# Editing a Minibinder Against a Pyridoxamine 5'-Phosphate Oxidase Family Protein

The target was a pyridoxamine 5'-phosphate oxidase family protein from Paenibacillaceae, possibly a single domain of it.

Target sequence: MLTGAVRTAMEGVFPVNIVTCSCEGIPNSTLLSQVWYVDERHIALSDQYLNKTRVNLMGNPNALLRIYGEDLRTFDLRIEYLRTETSGEVFKQMALKLEAIASYMGMLDRFVLRGADIYKVLEVRERTHYWKREEEE

Starting binder sequence: HRSRRSWRRVLRQIEQFEALIMILIQLMRAFNRRRRRASDGGGDDGDAEDEFLRRQIRRVFPIMFDLMIENEQQ

Predicted complex (target, then binder):
Amino acid sequence: MLTGAVRTAMEGVFPVNIVTCSCEGIPNSTLLSQVWYVDERHIALSDQYLNKTRVNLMGNPNALLRIYGEDLRTFDLRIEYLRTETSGEVFKQMALKLEAIASYMGMLDRFVLRGADIYKVLEVRERTHYWKREEEE
Amino acid sequence: HRSRRSWRRVLRQIEQFEALIMILIQLMRAFNRRRRRASDGGGDDGDAEDEFLRRQIRRVFPIMFDLMIENEQQ
């Protein structure tokens, strides 16, 4: 399910966009700093400042994740929240990468990792005409 | 209606996020192209341009981070 091109997009340093929704249909979107491959059906997303998104996920575990590759290939993932890890190898690796990103960007005092949110990946879809969508709106 | 207004806000946010991400991607691509030319061509003036591109990337990324905080805390 998570193939080479989508895995390559996940290994970039670009933020990703997540969209969640409450059970009553109230949406929220935000950016996350990291997406990590866990296995062919699971990913980990960084939690640094989640609030509205956390509330939505506690009531409705479904989310849509949009990731962007450096080659301009863009992927939409339907995902289901499972659990948050605050220790263990995935969390430790995510925290180390966050420190490296913060150092490179000169923002070391702004970045703290609260947790690694683990999701099941339900569907992956590549967007084929992303550079033309602005005209269609 | 509150639900409809919330969806309009989120759709605008998604467009704003994507525009900023695309700017960052274009800067990273330009940075990578300069490094490839420098390795091929002997590299003197590539260092100054690489530093300029690195500074632009460092300018854009904090803006995106502040947007992440605002959206979650507001």

All structures and binding effects described here were computed, and none was measured.

## Trial 1: I14Q and E72L

I14Q and E72L together were predicted to be tolerated, and the starting design remained the current lead. On the binder's first helix, Q14 kept isoleucine's packing against target V19 and added a hydrogen bond to target N17. On the second helix, E72 had hydrogen-bonded to target N28, T53 and the backbone from N51 to T53, whereas leucine made no lasting contact. The contacts do not explain why losing that network cost so little.

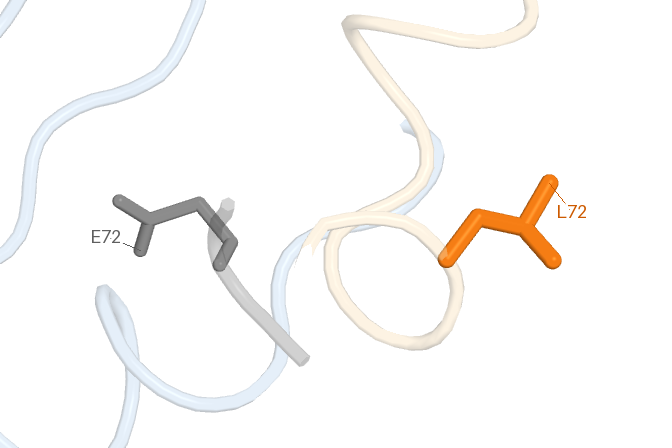
E72L with the old binder overlaid on the new pose, old side chain gray and new orange; target residues, blue in the close-ups, are too distant to be drawn here. The close-ups each come from a single predicted structure, whose polar contacts are dashed; the text goes by what most predictions agree on, which may be fewer bonds.

## Trial 2: V10A, F17Y and P62N

With V10A, F17Y and P62N, computed binding went up, and all three entered the current lead. On the first helix, the smaller A10 kept target P27 but let go of N28, while Y17 retained the ring's packing on target S29, T30 and L31 and also reached N17. On the second, N62 traded proline's contact with target M107 for a hydrogen bond to R110. Removing a proline may also have steadied that helix, but no edit could be credited separately.

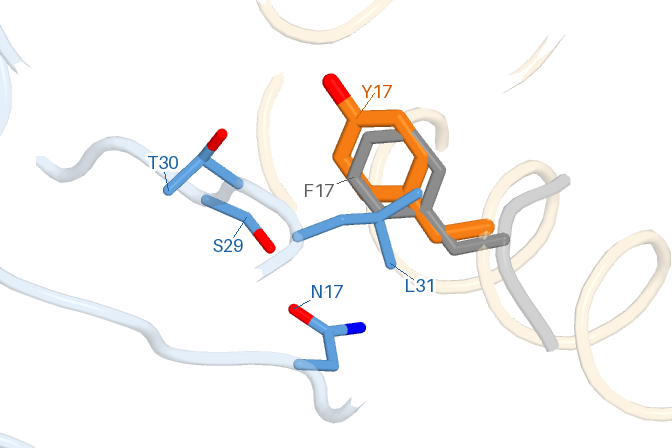
F17Y with target N17, S29, T30 and L31.

## Trial 3: E18N, R29E and N71L

The combination of E18N, R29E and N71L ranked far worse than the current lead and was discarded. Binder E18 had formed salt bridges with target R66 and R127 and a hydrogen bond with Y68, all lost with the shorter, neutral asparagine. Binder R29 had rested against target E70; glutamate made no stable contact there, plausibly because like charges repel. Binder position 71 only grazed target N28 and K52 before and after, so the first two edits were the likelier causes.

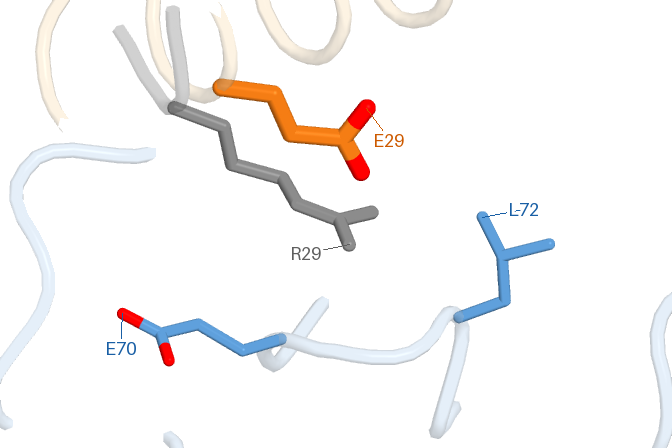
R29E with target E70 and L72.

## Trial 4: M28Q, R35Q and F65Y

M28Q, R35Q and F65Y were jointly disfavored by the calculation and were not kept. Binder Q28 still lay against target F14, but offered that ring a more polar partner than methionine had. Q35 lost arginine's hydrogen bond to target Y104. On the second helix, Y65 gained a hydrogen bond to target Q48 but gave up phenylalanine's packing on M107 and F111. Poorer hydrophobic contact could explain the decline, although the edits were not separated.

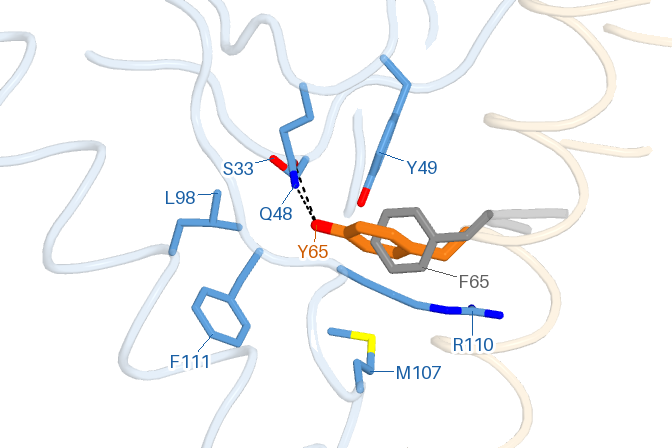
F65Y with nearby target residues, including Q48, Y49, M107, R110 and F111.

## Trial 5: S3N

S3N left computed binding about level and was not adopted. Near the binder's N-terminus, serine had made no lasting target contact, and asparagine merely brushed target E24 and I26. The position seemed too peripheral for this small polar exchange to matter.

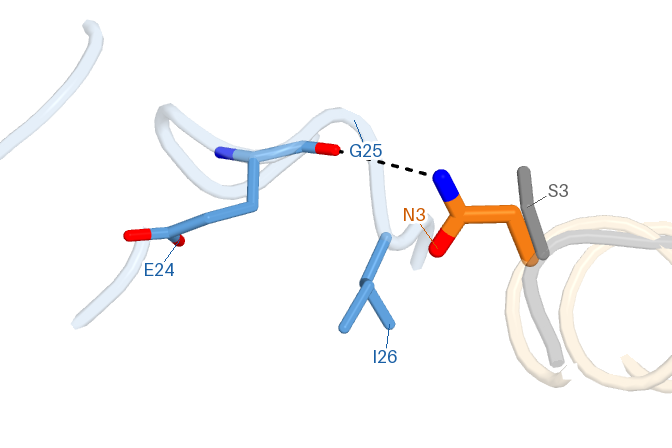
S3N with target E24, G25 and I26.

## Trial 6: A10E

A10E was predicted to be tolerated, without displacing the current lead. Alanine had touched only target P27, while glutamate extended along N28 and S29 and hydrogen-bonded to the side chain and backbone of S29. Meanwhile, binder Y17 lost contact with target N17. New hydrogen bonds need not bring a gain, since polar groups must give up water to form them.

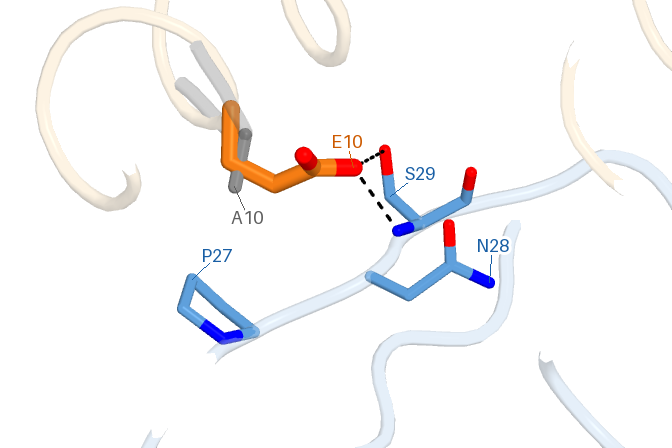
A10E with target P27, N28 and S29.

## Trial 7: I14F and N71E

The calculation favored I14F with N71E, and the pair joined the current lead. Where isoleucine had packed only on target V19, binder F14 spread across N17, V19, S29 and R66, and its backbone hydrogen-bonded to N17. Near the end of the second helix, E71 turned a glancing approach into packing on target N28 and a salt bridge with K52. Either broader coverage of the target's strands or the added charge pair could have contributed.

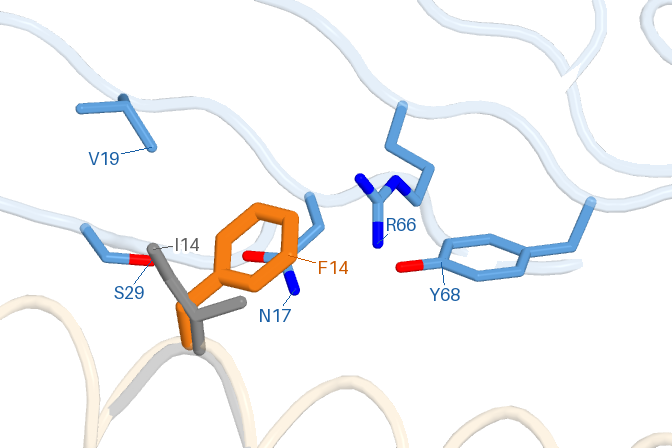
I14F with target N17, V19, S29, R66 and Y68.

## Trial 8: Q13H and Q26R

Q13H and Q26R ranked about the same as the current lead and were set aside. Binder Q13 had skimmed target N28 and S29, and histidine skimmed only S29. Binder position 26 stayed at the fringe of target L72 with either side chain. These first-helix positions apparently had little contact to lose.

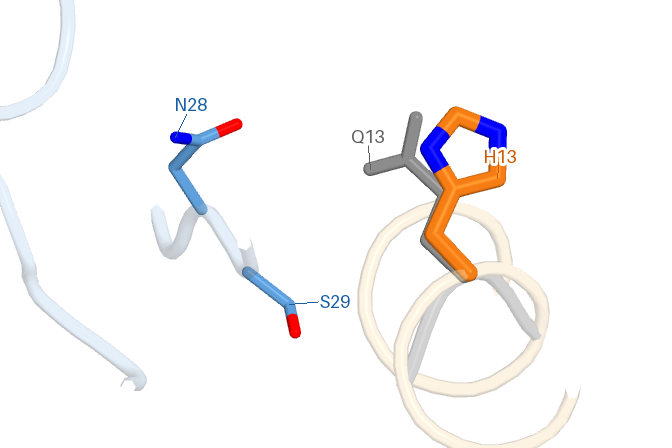
Q13H with target N28 and S29.

## Trial 9: R54K

Computed binding hardly moved with R54K, so arginine stayed. On the binder's second helix, lysine preserved the hydrogen bond to the backbone of target Y104 and added packing on Y104 and M105. Both side chains are long, positive hydrogen-bond donors, which probably made them interchangeable beside this target helix.

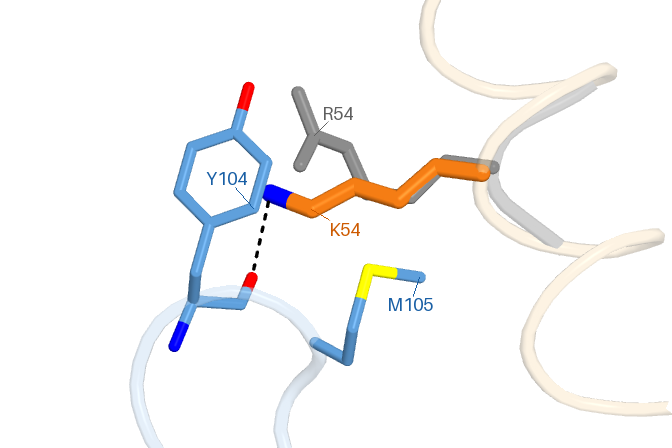
R54K with target Y104 and M105.

## Trial 10: F14I and E71Q

F14I with E71Q was expected neither to help nor to hurt, and the current lead stood. Binder I14 fell back to packing on target V19 alone, and Q71 replaced the salt bridge to target K52 with a hydrogen bond to N28. Elsewhere, binder E18 regained a salt bridge with target R127 that had disappeared in trial 7. Neither the ring nor the charge therefore seemed indispensable, perhaps because other contacts compensated.

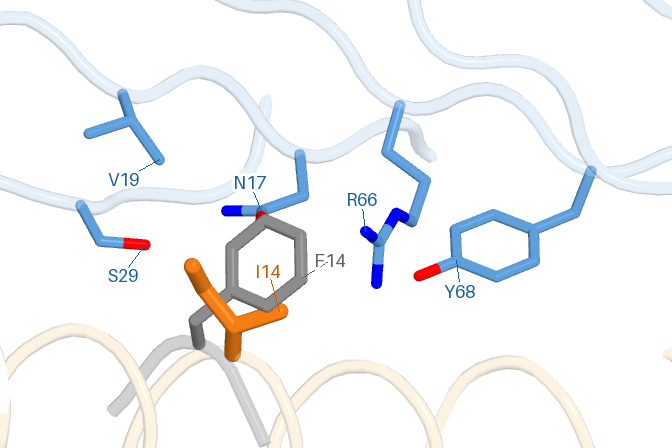
F14I with target N17, V19, S29, R66 and Y68.

## Trial 11: W7L, D40A and R54K

The calculation was indifferent to W7L, D40A and R54K together, and none was retained. Binder L7 held on to target P27 but lost tryptophan's contact with C21. Binder position 40 had no persistent target contact in either form, and K54 again bonded to the backbone of target Y104. A smaller hydrophobic side chain appeared sufficient beside target P27.

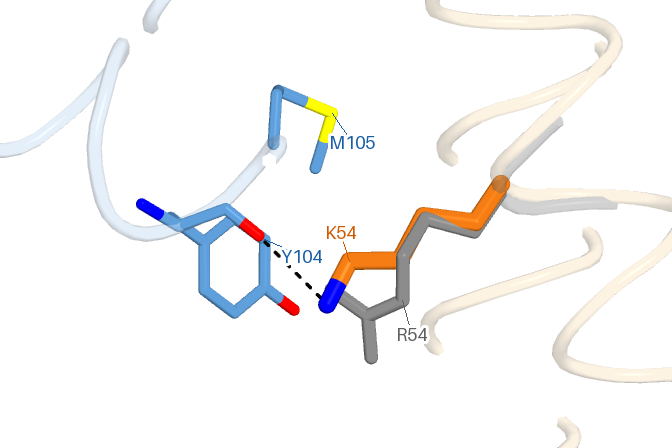
R54K with target Y104 and M105.

## Trial 12: F61V and M64I

F61V and M64I were predicted to be tolerated but were not carried forward. On the second helix, V61 kept phenylalanine's contacts with target M105, M107 and F111, while exchanging target P15 for F14. Binder I64 packed on target P15 and L31, as methionine had. This nonpolar patch seemed to accept hydrophobic side chains of different shapes.

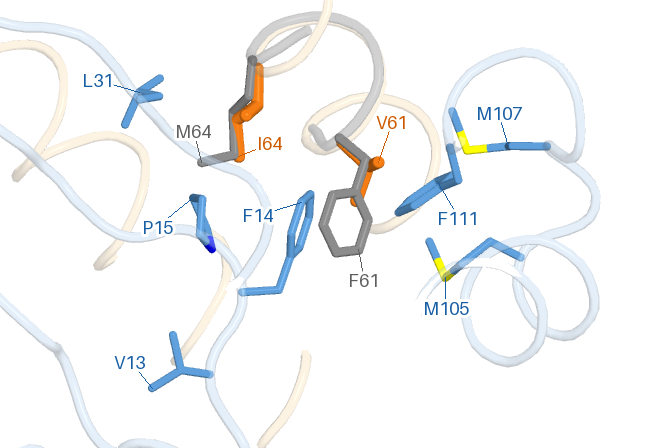
F61V and M64I with nearby target residues, including F14, P15, L31, M105, M107 and F111.

## Trial 13: R9K

R9K made no appreciable difference to computed binding, and the current lead was unchanged. Binder R9 had sat near target K52, a potentially repulsive pairing, whereas lysine had no regular target contact. The lack of a gain suggested that any repulsion had been mild.

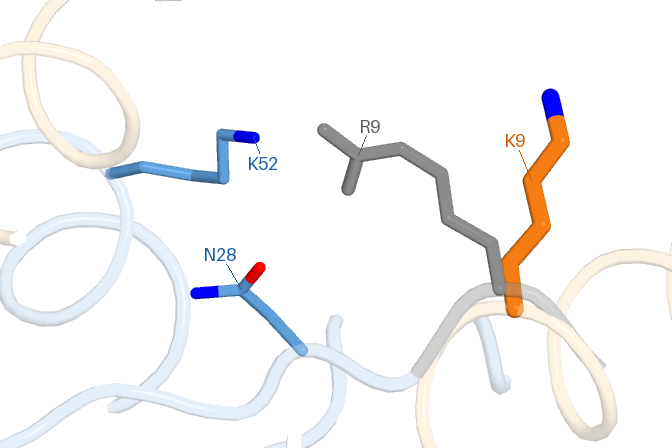
R9K with target N28 and K52.

## Trial 14: R29Y, F31W and E71M

Computed binding went down with R29Y, F31W and E71M, and the set was dropped. Binder Y29 still packed on target E70 but lost arginine's hydrogen bond to its backbone. W31 added target M105 to an existing contact with Y104. M71 lost both the packing on target N28 and the salt bridge to K52. The polar losses may have outweighed the extra packing, though trial 10 suggested that the salt bridge itself was replaceable.

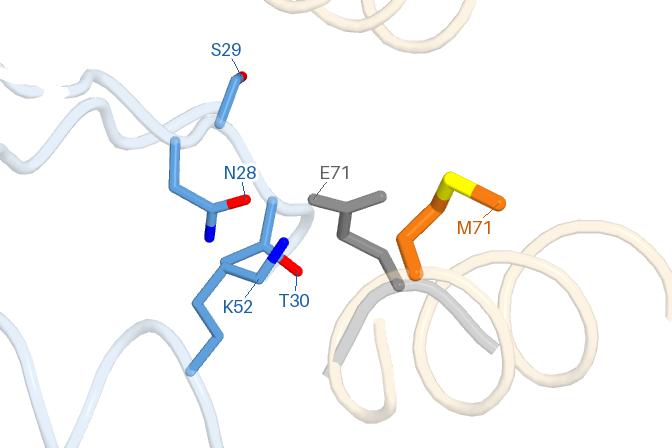
E71M with target N28, S29, T30 and K52.

## Trial 15: M28Y

M28Y ranked level with the current lead, so methionine remained. Tyrosine preserved this first-helix position's packing on target F14 and also reached V13 and E70. The site evidently had room for a ring, but the wider contact brought no predicted benefit.

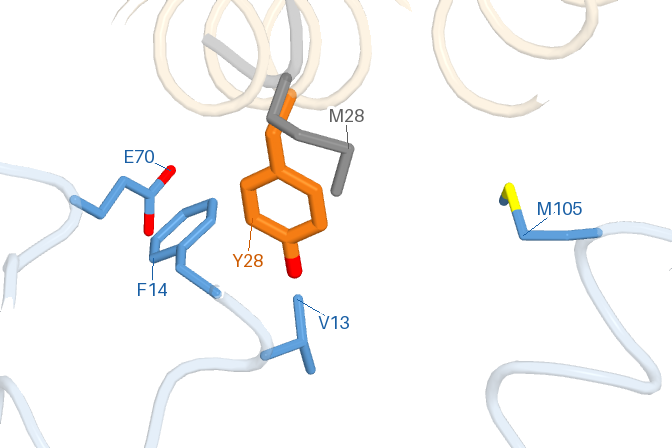
M28Y with target V13, F14, E70 and M105.

## Trial 16: E18I and R29Y

E18I with R29Y was predicted to be severely damaging, and neither was kept. Binder I18 could form neither glutamate's salt bridge with target R66 nor its hydrogen bond with Y68, and Y29 lost hold of target E70 altogether. Binder F14 also lost contacts with target N17, V19 and S29. As in trial 3, changing positions 18 and 29 together appeared to loosen polar anchors at separate points along the first helix.

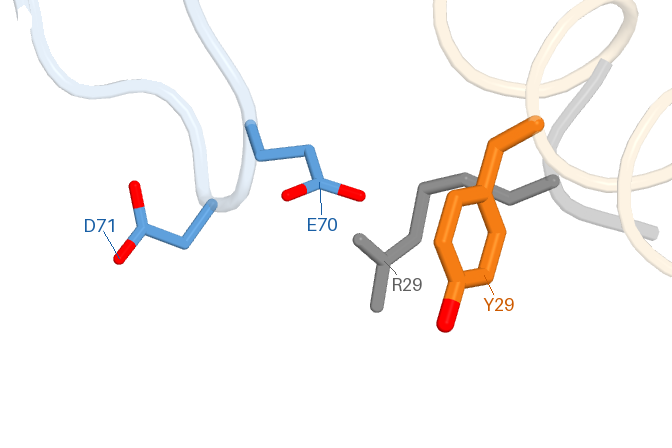
R29Y with target E70 and D71.

## Trial 17: Q13T and L24A

Q13T and L24A together were expected to hurt, and the current lead stayed as it was. Binder position 13 remained marginal, just brushing target S29. A24 kept target P15 but no longer reached target F14, and binder I25 and M28 lost that ring too. Since position 13 had accepted histidine, uncovering target F14 was the more plausible cause, though this was not isolated.

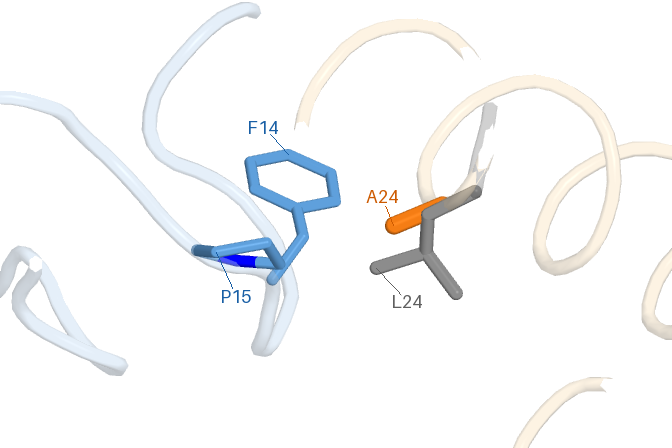
L24A with target F14 and P15.

## Trial 18: F61W

F61W was predicted to be advantageous and became part of the current lead. Tryptophan kept phenylalanine's packing on target P15, M107 and F111, gave up M105 and reached S33, which binder M68 now touched as well. As the only edit, it could take the credit. The larger ring probably filled the space between these target loops more fully, although valine's tolerance in trial 12 argued against a simple rule of size.

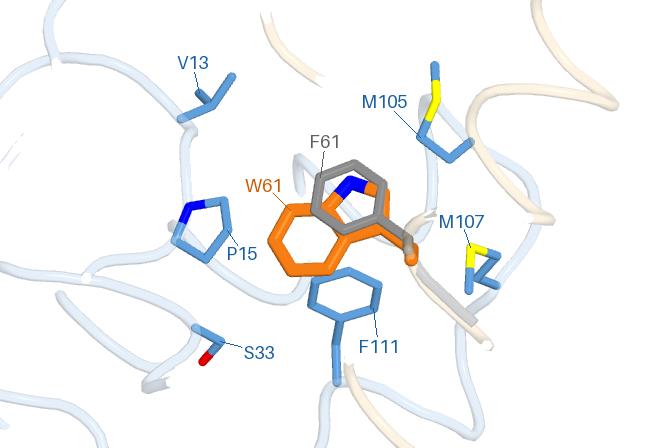
F61W with target V13, P15, S33, M105, M107 and F111.

## Trial 19: E18K

E18K ranked worse than the current lead and was rejected. Lysine lost the salt bridge with target R66 and the hydrogen bond with Y68, which it now scarcely touched. Binder F14 also lost its backbone hydrogen bond to target N17. This isolated edit supported the inference from trials 3 and 16 that the site beside target R66 preferred a negative charge.

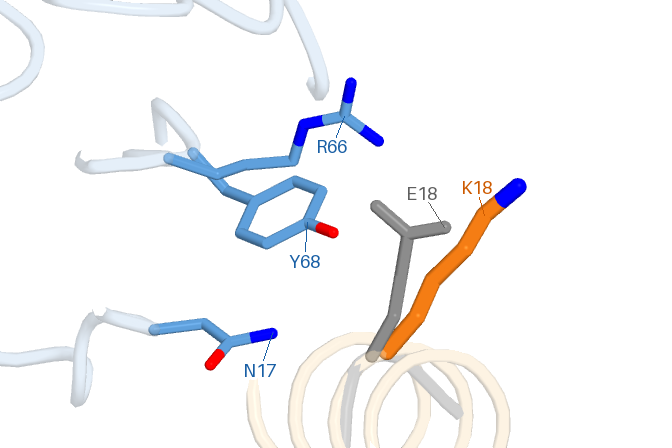
E18K with target N17, R66 and Y68.

## The final design

The best design overall came from trial 18 and carried V10A, I14F, F17Y, F61W, P62N and N71E. It ranked far better than the start, and its interface was predicted with confidence.

Final binder sequence: HRSRRSWRRALRQFEQYEALIMILIQLMRAFNRRRRRASDGGGDDGDAEDEFLRRQIRRVWNIMFDLMIEEEQQ

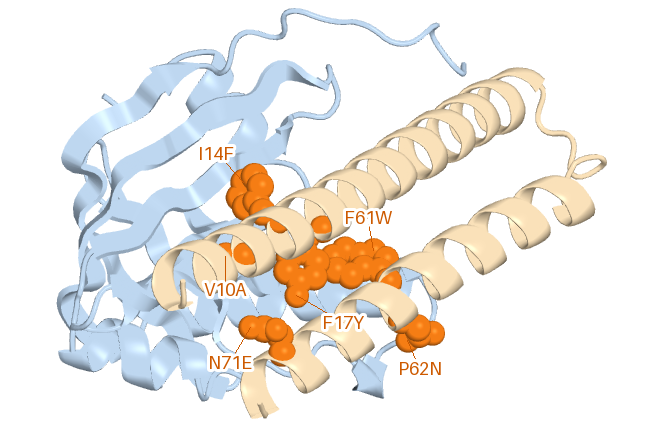
The final complex, with the target pale blue, the binder pale orange and the side chains that differ from the start as orange spheres.

## What this target wants from a binder

On the binder's first helix, the predictions favored glutamate at position 18, facing target R66 and Y68; every design that replaced it fared worse. They also appeared to favor arginine at 29 beside target E70, although it was never changed alone. Nonpolar side chains at binder positions 21, 24, 25 and 28 covered the loop around target F14 and P15. Aromatic rings at binder positions 14 and 17 lay on the neighboring strands, though the ring at 14 seemed replaceable.

On the second helix, the clearest predicted preference was tryptophan at 61, against target P15, S33, M107 and F111, with hydrophobic binder residues M64, F65 and M68 alongside. Polar partners lined this patch: binder N62 and D66 met target R110, and glutamate or glutamine at 71 reached target N28. Binder E72 was richly hydrogen-bonded, yet its replacement was tolerated in the one pairing tried.

The predictions argued most directly against a positive charge at binder position 18, and most strongly against replacing 18 and 29 together. With less certainty, because the edits came in groups, they disfavored shrinking 24, making 28 and 65 more polar, or placing a hydrophobic residue at 71. Edits at binder positions 3, 9 and 54, and the added contacts from A10E or M28Y, offered no computed gain.